User: I have two sequences. The first is the target, the flagellar protein FlgN from Enterobacteriaceae: MSNAAQSVKTLIQGMVDDRNRYGQLKSLLKDQRQYLIARNAQELETLNARIFTVYEQLLENSKLRYQLLTGLGIPAGAHGLRTLFTRLPAANQSQLNTLWDSLEQVAAECKALNDSNGMVLTMQQDVLQNLFNVGEPENWLYRQV
The second is the starting design, a 76-residue minibinder: MRRRSRRRRRREEEERREARFLRFFSFYDSYRDPYRALRKLRNNRSDSARDSFSDAFEAAIFMQRILYFILDFLLE

Structure prediction before any mutation:
């Protein structure tokens, strides 16, 4: 099997795996919101560790995807995988674009949940500061990237 | 302008993106369990339920930023 063909197969498997990982993350982020609202420190600590494990898997696959696309001579920026799909047989293009669209959709759902949890975090931070009359407004900078 | 200038500029941009990614991943690996690190620093003090929640709360803020970084690489 050619090196390029193996690279494409690995990229596709990584897309399938990440779709599943974002699905798992979606469930974990819903639980995170629940534990934040209930102020359940013990369960939140355990849940955060599980989320970090999923993040590690996503980051590893993002690194691999970058390396594989670069090795195929495809810029690893926006549209990289969709550019690759245009070079494949037409029957495969529809399936792969559908898979990638599904991955992007579930990732967007995770982003929305993360944004919502960020609003809970901001609200709880304000309450703690008011109750104890301590701390600095530096926490307002956490939303800056 | 020279072709070599464009290749050097493009190569430098790719190297900056790769270096940023690897630096962040290495940083994340060092902070795989930041809640535990925060508790280690606080071993010398009395704890309260509020202190425990504050540690988990700060870890959640950090994790929110990690996800934005991950999504940036997905969409780019």
């Amino acid at each position: 099997m050619s090196n390029a063909a193996q690279s494409v197969k690995t990229l596709i498997q990584g897309m399938v795996d990440d779709r599943n990982r974002y699905g798992q993350l979606k469930s974990l982020l819903k639980d995170q919101r629940q534990y934040l609202i209930a102020r359940n420190a013990q369960e939140l600590e355990t849940l955060n560790a599980r989320i970090f494990t999923v993040y590690e898997q996503l980051l590893e696959n993002s690194k691999l995807r970058y390396q594989l696309l670069t090795g195929l001579g495809i810029p690893a920026g926006a549209h990289g995988l969709r550019t690759l799909f245009t070079r494949l047989p037409a029957a495969n293009q529809s399936q792969l674009n559908t898979l990638w669209d599904s991955l992007e959709q579930v990732a967007a759902e995770c982003k929305a949940l993360n944004d919502s949890n960020g609003m809970v975090l901001t609200m709880q931070q304000d309450v703690l500061q008011n109750l104890f009359n301590v701390g600095e407004p530096e926490n307002w900078l956490y939303r800056q990237v | 302008m020279r072709r070599r200038s464009r290749r050097r500029r493009r190569r430098e941009e790719e190297e900056r993106r790769e270096a940023r990614f690897l630096r962040f991943f290495s940083f994340y690996d060092s902070y795989r369990d930041p809640y535990r690190a925060l508790r280690k620093l606080r071993n010398n003090r009395s704890d309260s339920a509020r202190d425990s929640f504050s540690d988990a709360f700060e870890a959640a803020i950090f994790m929110q930023r990690i996800l934005y970084f991950i999504l940036d690489f997905l969409l780019e």
Where on FlgN does the binder sit?

Reply: It lays two helices against the helices of FlgN. Helix 1 of the binder runs past the target's F52, E56, L59, K63 and Y66. Helix 2 covers more ground: F53 and A56 sit near the target's R39, A41 and L44, F57 and I61 near L121, M63, I66 and I70 along F52, Y55 and L59, and L67, L71 and L74 near L25, Y22 and W100. The surface is largely greasy, with charged residues around it. Both the structures and the binding effects discussed here are computed estimates, and only experiments could confirm them.

User: Take R32P/A56P/A59S/L67N first. Is this a favourable change for binding the target?

Reply: No, it is predicted to be unfavourable, and by a large margin. In the working design, R32 forms a salt bridge with the target's E56, A56 rests on L44 with a backbone hydrogen bond to N48, and L67 fills a space between L25, Y55 and N114. The mutant has no reliable predicted placement on FlgN. Two prolines within helices probably disturb the binder's fold, though the four mutations can't be separated. The working design stays as it was.

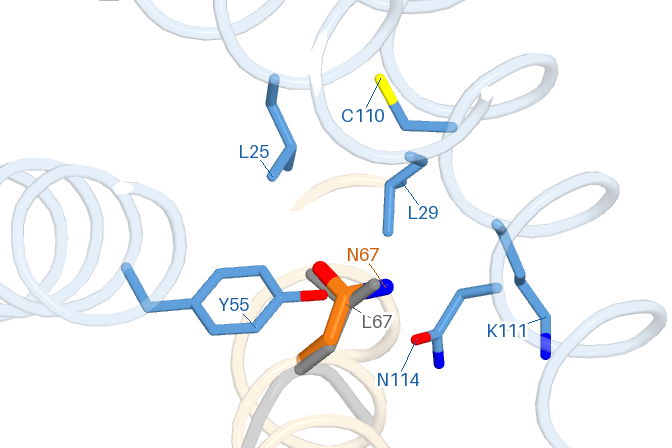
L67N, with the old side chain in gray, the new one in orange and the target's L25, Y55 and N114 among the residues in blue. The close-ups each come from a single predicted structure, whose polar contacts are dashed; the text follows the consensus of the predictions, so the two can differ.

User: How is binding affected by F21L/Y28P?

Reply: Negatively, according to the prediction. F21 lies on the target's S62 and K63, and Y28 touches F52, E56 and L59. The mutant's placement is too uncertain to say what replaces those contacts. Proline lacks the backbone NH that a helix normally uses, so Y28P is a plausible culprit, but F21L comes with it. Neither mutation is kept.

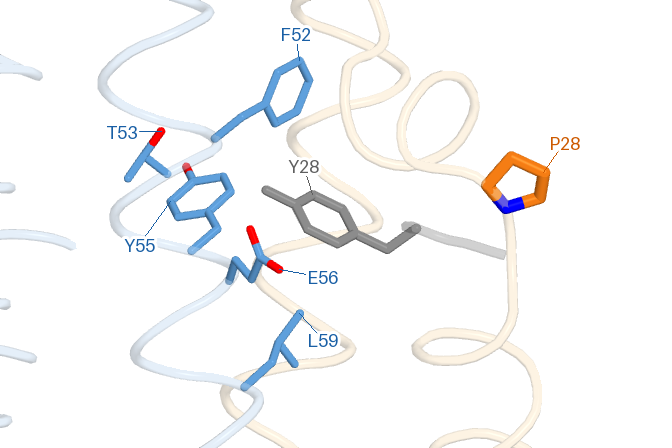
Y28P, laid onto the earlier design's pose, near the target's F52, Y55, E56 and L59.

User: With F21W/M63L, would the binder hold onto the target more firmly?

Reply: Yes, more firmly, the model predicts. W21 keeps the contacts with the target's S62 and K63 and adds Y66. L63 keeps everything M63 had: N48, I51, F52 and Y55, plus the backbone hydrogen bond to Y55. The wider aromatic surface of tryptophan may help at position 21, but the pair is only seen together. Both mutations now belong to the working design.

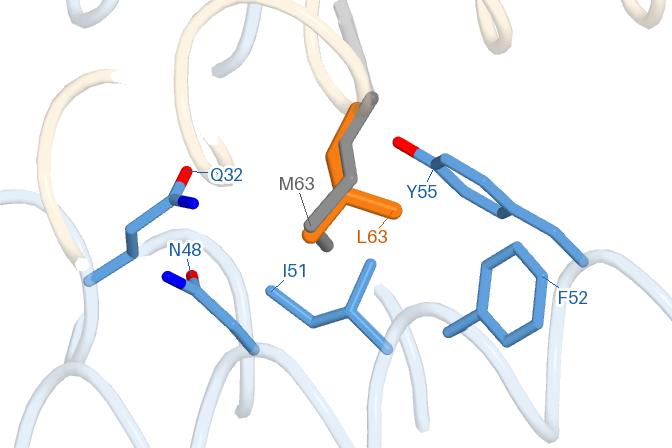
M63L beside the target's N48, I51, F52 and Y55.

User: Does L63Q/Q64K/R65E/L67K weaken or strengthen the grip?

Reply: It is predicted to weaken it severely. L63 and L67 both sit among greasy target residues, while Q64 hydrogen-bonds with N114 through both its backbone and its side chain. R65 has no steady contact to lose. No dependable pose emerges for the mutant. Placing a polar glutamine and a charged lysine where two leucines were buried probably costs a good deal, though the other two mutations may contribute. The working design is unchanged.

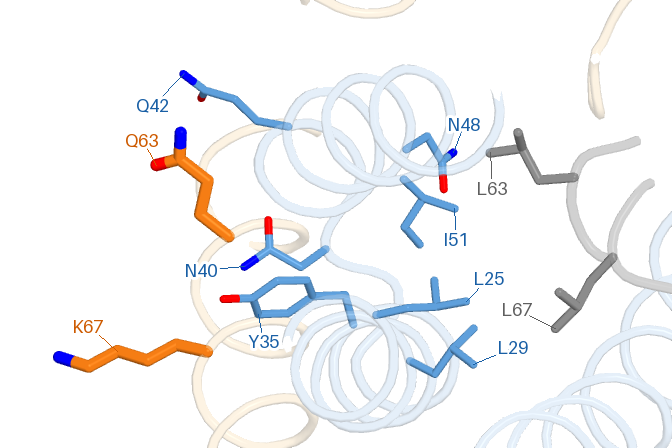
L63Q and L67K, laid onto the earlier design's pose, with the target's L25, N48 and I51 among the residues drawn.

User: Is F57V/L63F/Q64E/R65Y favourable?

Reply: No, the prediction is unfavourable. V57 gives up the target's L121 and Q125 but reaches L128. F63 still touches N48, I51, F52 and Y55, yet the backbone hydrogen bond to Y55 is gone. E64 stays against N114 without either of its hydrogen bonds, and Y65 gains almost nothing. The lost hydrogen bonds may explain part of the drop, but no single mutation can be blamed. All four are dropped.

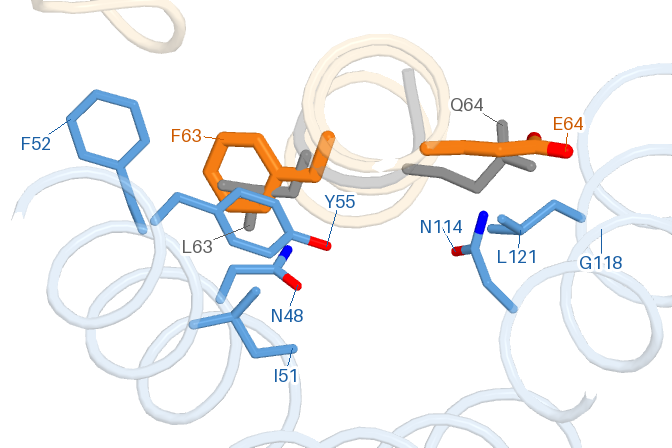
L63F and Q64E near the target's N48, F52, Y55, N114 and L121.

User: What happens to binding with R39M/N43L/L67V/L75A?

Reply: It suffers badly in the prediction. L67 touches the target's L25, Y55 and N114, and L75 leans on E104. R39 has no steady contact, and N43 only grazes E45. The mutant's position on FlgN can't be trusted, so its new contacts are unknown. Valine and alanine are smaller than leucine and may leave gaps, but that is only an inference across four mutations. The working design carries on without them.

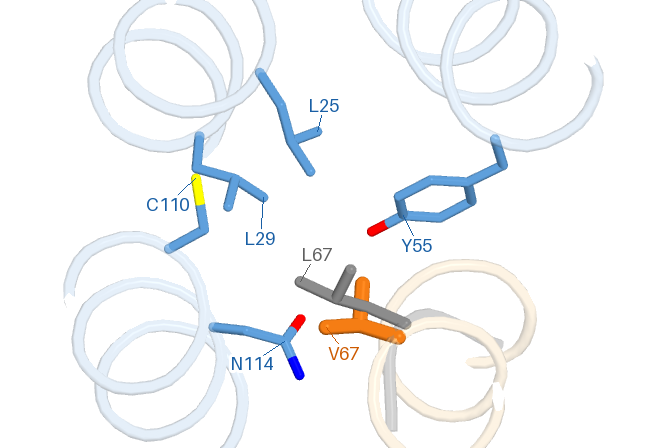
L67V among the target's L25, L29, Y55, C110 and N114.

User: Would F24Y/F25G/L63V/E76N make the binder hold more firmly?

Reply: No, less firmly, by the model's estimate. Y24 and G25 are left with only marginal contact with the target's L59 and K63. V63 keeps I51 and F52 but loses N48, Y55 and the backbone hydrogen bond to Y55. Elsewhere, Y68 loses its hydrogen bond to D115. Less side chain at positions 25 and 63 probably means less buried surface, although the mutations are not separated. None is carried forward.

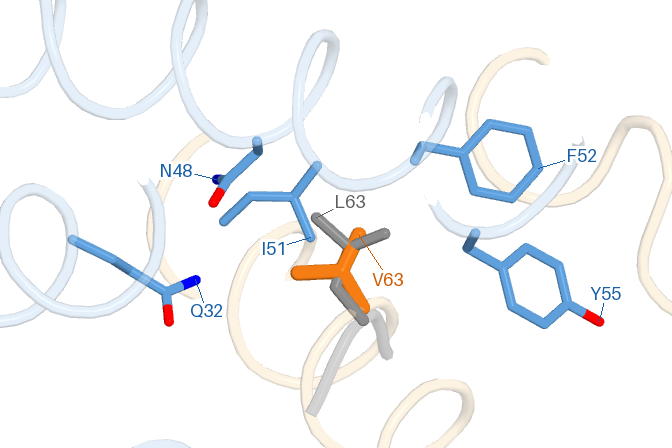
L63V beside the target's Q32, N48, I51, F52 and Y55.

User: And R39G/D51W/A60G/F62S: does it weaken or strengthen the grip?

Reply: It weakens it greatly, as predicted. Only A60 is near the target at all, lightly touching Q32, L36, N48 and L121. The other three positions have no steady contact with FlgN, and the mutant has no trustworthy pose. The contacts therefore don't explain the fall. Glycine makes helices more flexible, so damage to the binder itself is one possibility. The working design remains in place.

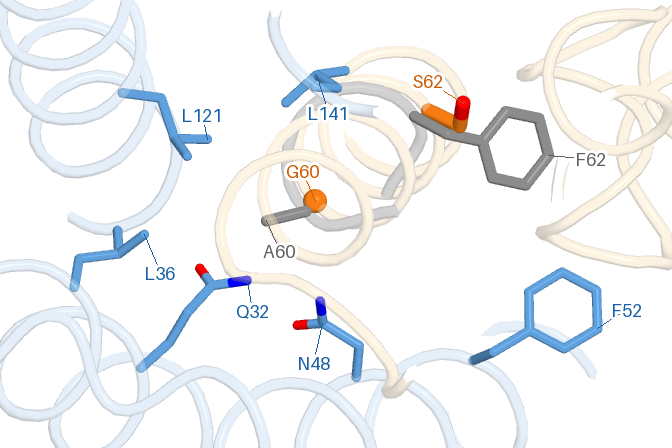
A60G and F62S, with the target's Q32, L36, N48 and L121 among the residues drawn.

User: Is Y28M/D55A/F57V/I61T a favourable change?

Reply: Yes, favourable, and the predicted gain is large. M28 keeps the target's L59 and adds E60 and K63. V57 trades L121 and Q124 for L128 while keeping Q125. T61 gives up L121 but hydrogen-bonds to Q125. D55 has no steady contact before or after. There are losses too, including a salt bridge from R36 to E56. A flexible methionine and a polar threonine plausibly suit their new neighbours, but the contacts don't show which mutation matters most. All four join F21W/M63L in the working design.

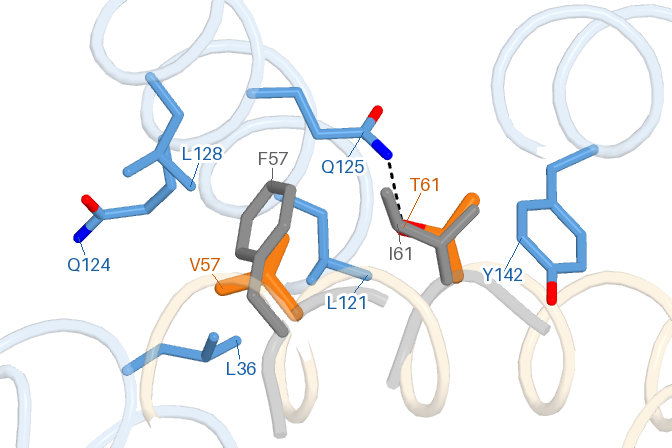
F57V and I61T near the target's L121, Q124, Q125 and L128.

User: How does Y35M/L71F affect binding?

Reply: Very negatively, in the prediction. Y35 has a side-chain hydrogen bond to the backbone of the target's A49 and also touches F52. M35 keeps only a contact with A49. F71 loses Y22, holds K111 and gains A107 and C110. Methionine can't replace the tyrosine hydroxyl's hydrogen bond, which may account for some of the loss, though L71F changes at the same time. Y35 and L71 stay.

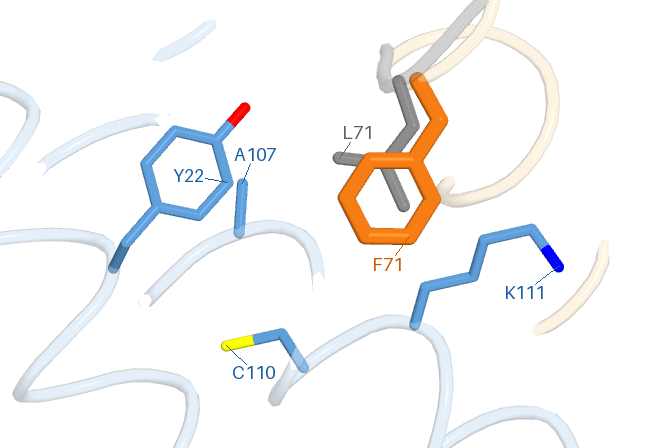
L71F near the target's Y22, A107, C110 and K111.

User: With R10D/D51R, would the grip be firmer?

Reply: No, about as firm as before, the model suggests. Position 10 has no steady contact with FlgN in either version. R51 newly reaches the target's F132, but that extra contact brings no clear predicted benefit. The two mutations could also be offsetting each other. The working design is kept without them.

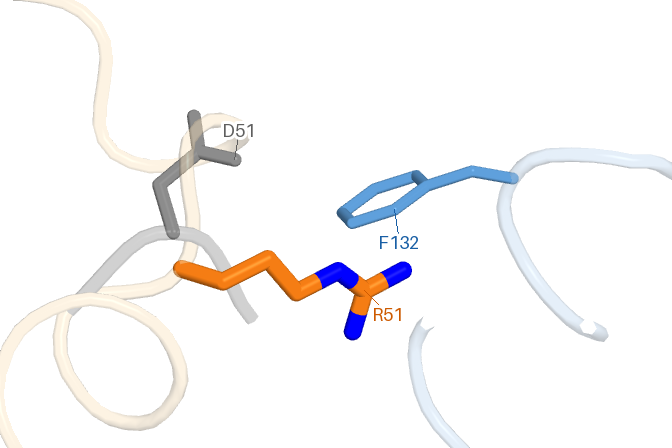
D51R beside the target's F132.

User: Does S52M/F53E/L67F/L74W weaken or strengthen the grip?

Reply: It is predicted to weaken it. F67 and W74 actually gain contacts: F67 adds the target's C110 and K111, while W74 adds E104, A107 and a hydrogen bond to D18. M52 changes little. E53 forms a salt bridge with R39 but loses L36, L44 and Q124, and the whole pose shifts. Swapping a greasy ring for a charge at position 53 may outweigh the gains, though the combination doesn't prove it. The working design keeps its original residues here.

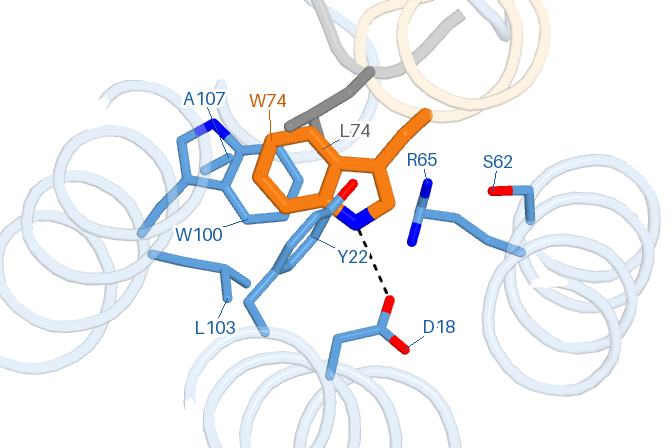
L74W among the target's D18, Y22, W100, L103 and A107.

User: Is A56E/I66L/L71A/L74I favourable?

Reply: No, it is predicted to be unfavourable. E56 keeps L44 and the backbone hydrogen bond to N48, and adds a side-chain one, but it sits close to the target's E45, which has the same charge. L66 loses F52, A71 has only a faint contact with Y22, and I74 loses L103. Charge repulsion and the smaller alanine are both reasonable explanations, with no way to divide the blame. Nothing is carried over.

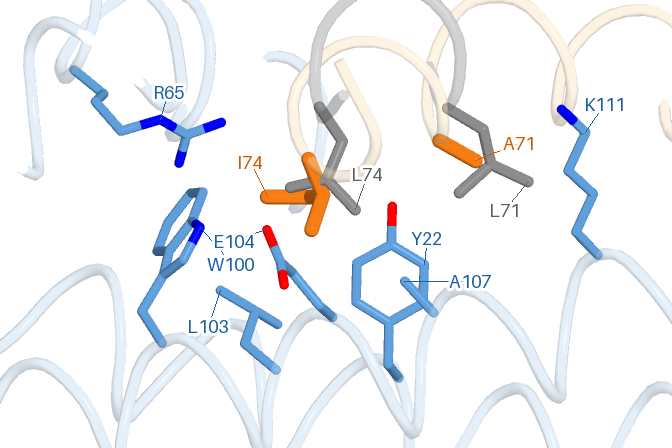
L71A and L74I near the target's Y22, W100, L103 and K111.

User: What does M28Q/L41I/Y68V/L71F do to binding?

Reply: It harms it, by prediction. Q28 hydrogen-bonds to the target's Y55 but loses E60 and K63. V68 gives up K111 and D115, including a hydrogen bond to D115. F71 this time keeps Y22 and K111 and adds L25, C110 and N114, while position 41 stays clear of the target. Valine can't make the hydrogen bond that Y68 made, which may matter, but the mutations come as a set. The working design stands.

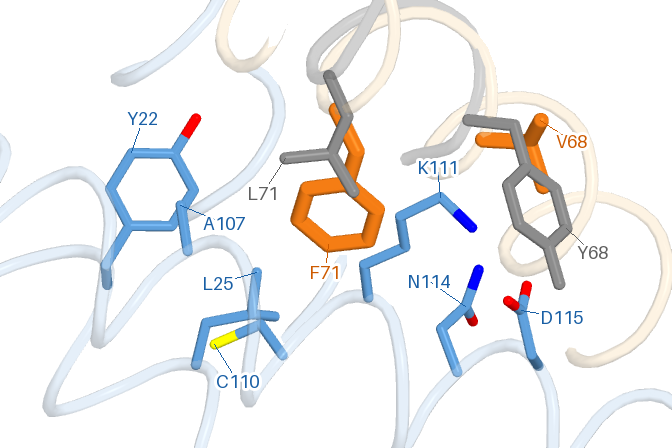
Y68V and L71F near the target's Y22, C110, K111 and D115.

User: Would the binder hold more firmly with Y31I/F53Y/R65D/E76F?

Reply: No, less firmly, the prediction says. Y53 mostly keeps its surroundings and gains hydrogen bonds to the target's Q124 and the backbone of L36. I31, however, keeps F52 and loses E56 and L59. D65 loses a slight contact with L141, and F76 loses a backbone hydrogen bond with A78. The smaller, non-aromatic isoleucine may be part of the problem, but the mutant doesn't isolate it. All four are left out.

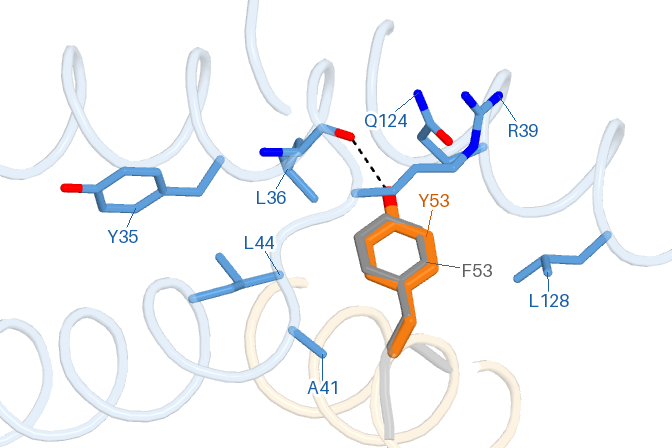
F53Y among the target's L36, R39, A41, L44 and Q124.

User: Does F25V/R50K/V57P/F62M weaken or strengthen the grip?

Reply: It weakens it drastically in the model. V25 loses the target's K63 and Y66, K50 loses F132, and P57 swaps Q125 and L128 for slight contact with L44 and L121. Position 62 doesn't steadily touch FlgN in either version. A proline in helix 2 is a likely source of trouble, though three other mutations accompany it. The working design is retained.

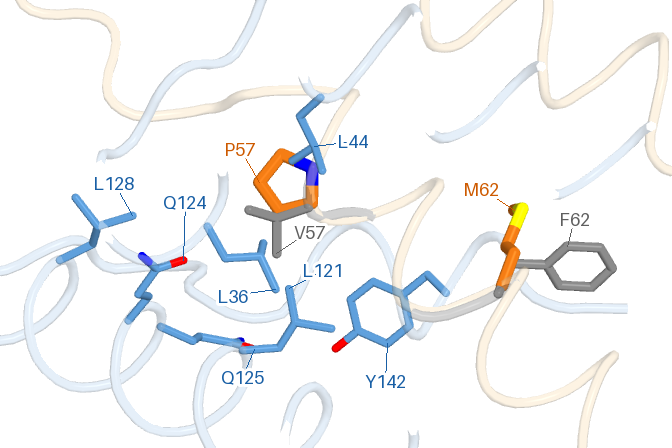
V57P and F62M, with the target's L44, L121, Q125 and L128 among the residues drawn.

User: Is R50K/L63T a favourable change?

Reply: No, unfavourable, as predicted. K50 again loses the target's F132. T63 keeps N48, I51, F52 and Y55 and even gains hydrogen bonds to Q32 and, through its backbone, Y55. The contact list therefore doesn't readily explain the decline. Threonine is more polar than leucine, which may suit this greasy spot less well, but R50K could be responsible instead. Neither mutation is adopted.

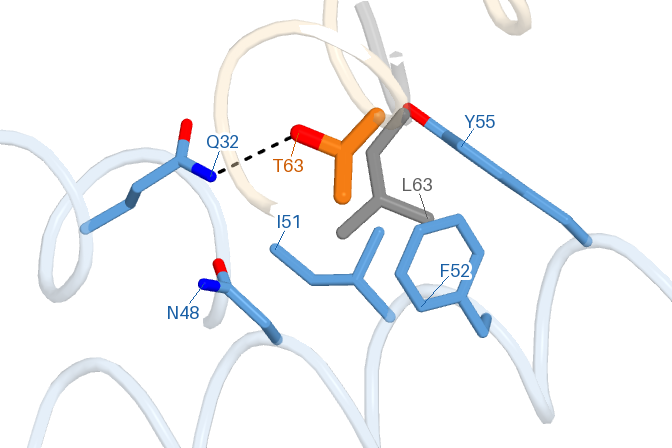
L63T beside the target's Q32, N48, I51, F52 and Y55.

User: Which design comes out best overall?

Reply: The working design carrying F21W/M63L and Y28M/D55A/F57V/I61T. It is predicted to bind far more strongly than the starting design, with a confidently modelled interface. Its sequence is: MRRRSRRRRRREEEERREARWLRFFSFMDSYRDPYRALRKLRNNRSDSARDSFSAAVEAATFLQRILYFILDFLLE

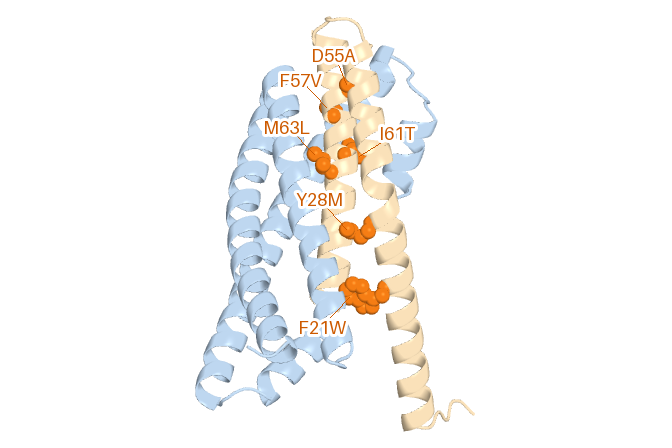
The whole complex, with FlgN in pale blue, the binder in pale orange and the side chains that differ from the start as orange spheres.

User: So what does this target want from a binder?

Reply: The predictions favor a greasy, well-fitted helix 2. Leucine looks best at position 63, against the target's N48, I51, F52 and Y55: mutants with Q, F, V or T there all do worse, though always with companion mutations. Leucine is also favored at 67, 71 and 74, facing L25, Y22 and W100. Larger aromatics there can gain contacts without a better predicted result, and smaller or polar residues fare no better.

At position 53, phenylalanine is favored near L36 and L44. A small alanine suits position 56, where glutamate would meet the target's E45. V57 and T61 belong to the successful set facing Q125, but V57 also appears in a weaker mutant, so its own value is unsettled.

On helix 1, the predictions favor W21 near Y66, M28 along L59 and K63, and aromatic Y31 and Y35 around F52. Polar side chains earn a place where they have a partner: Q64 with N114, Y68 with D115, and R32 with E56 and E60.

What to avoid is proline within either helix, charge in the greasy center, and trimming large contact residues. Because nearly all these mutations were combined, each lesson is a lean, not a proof.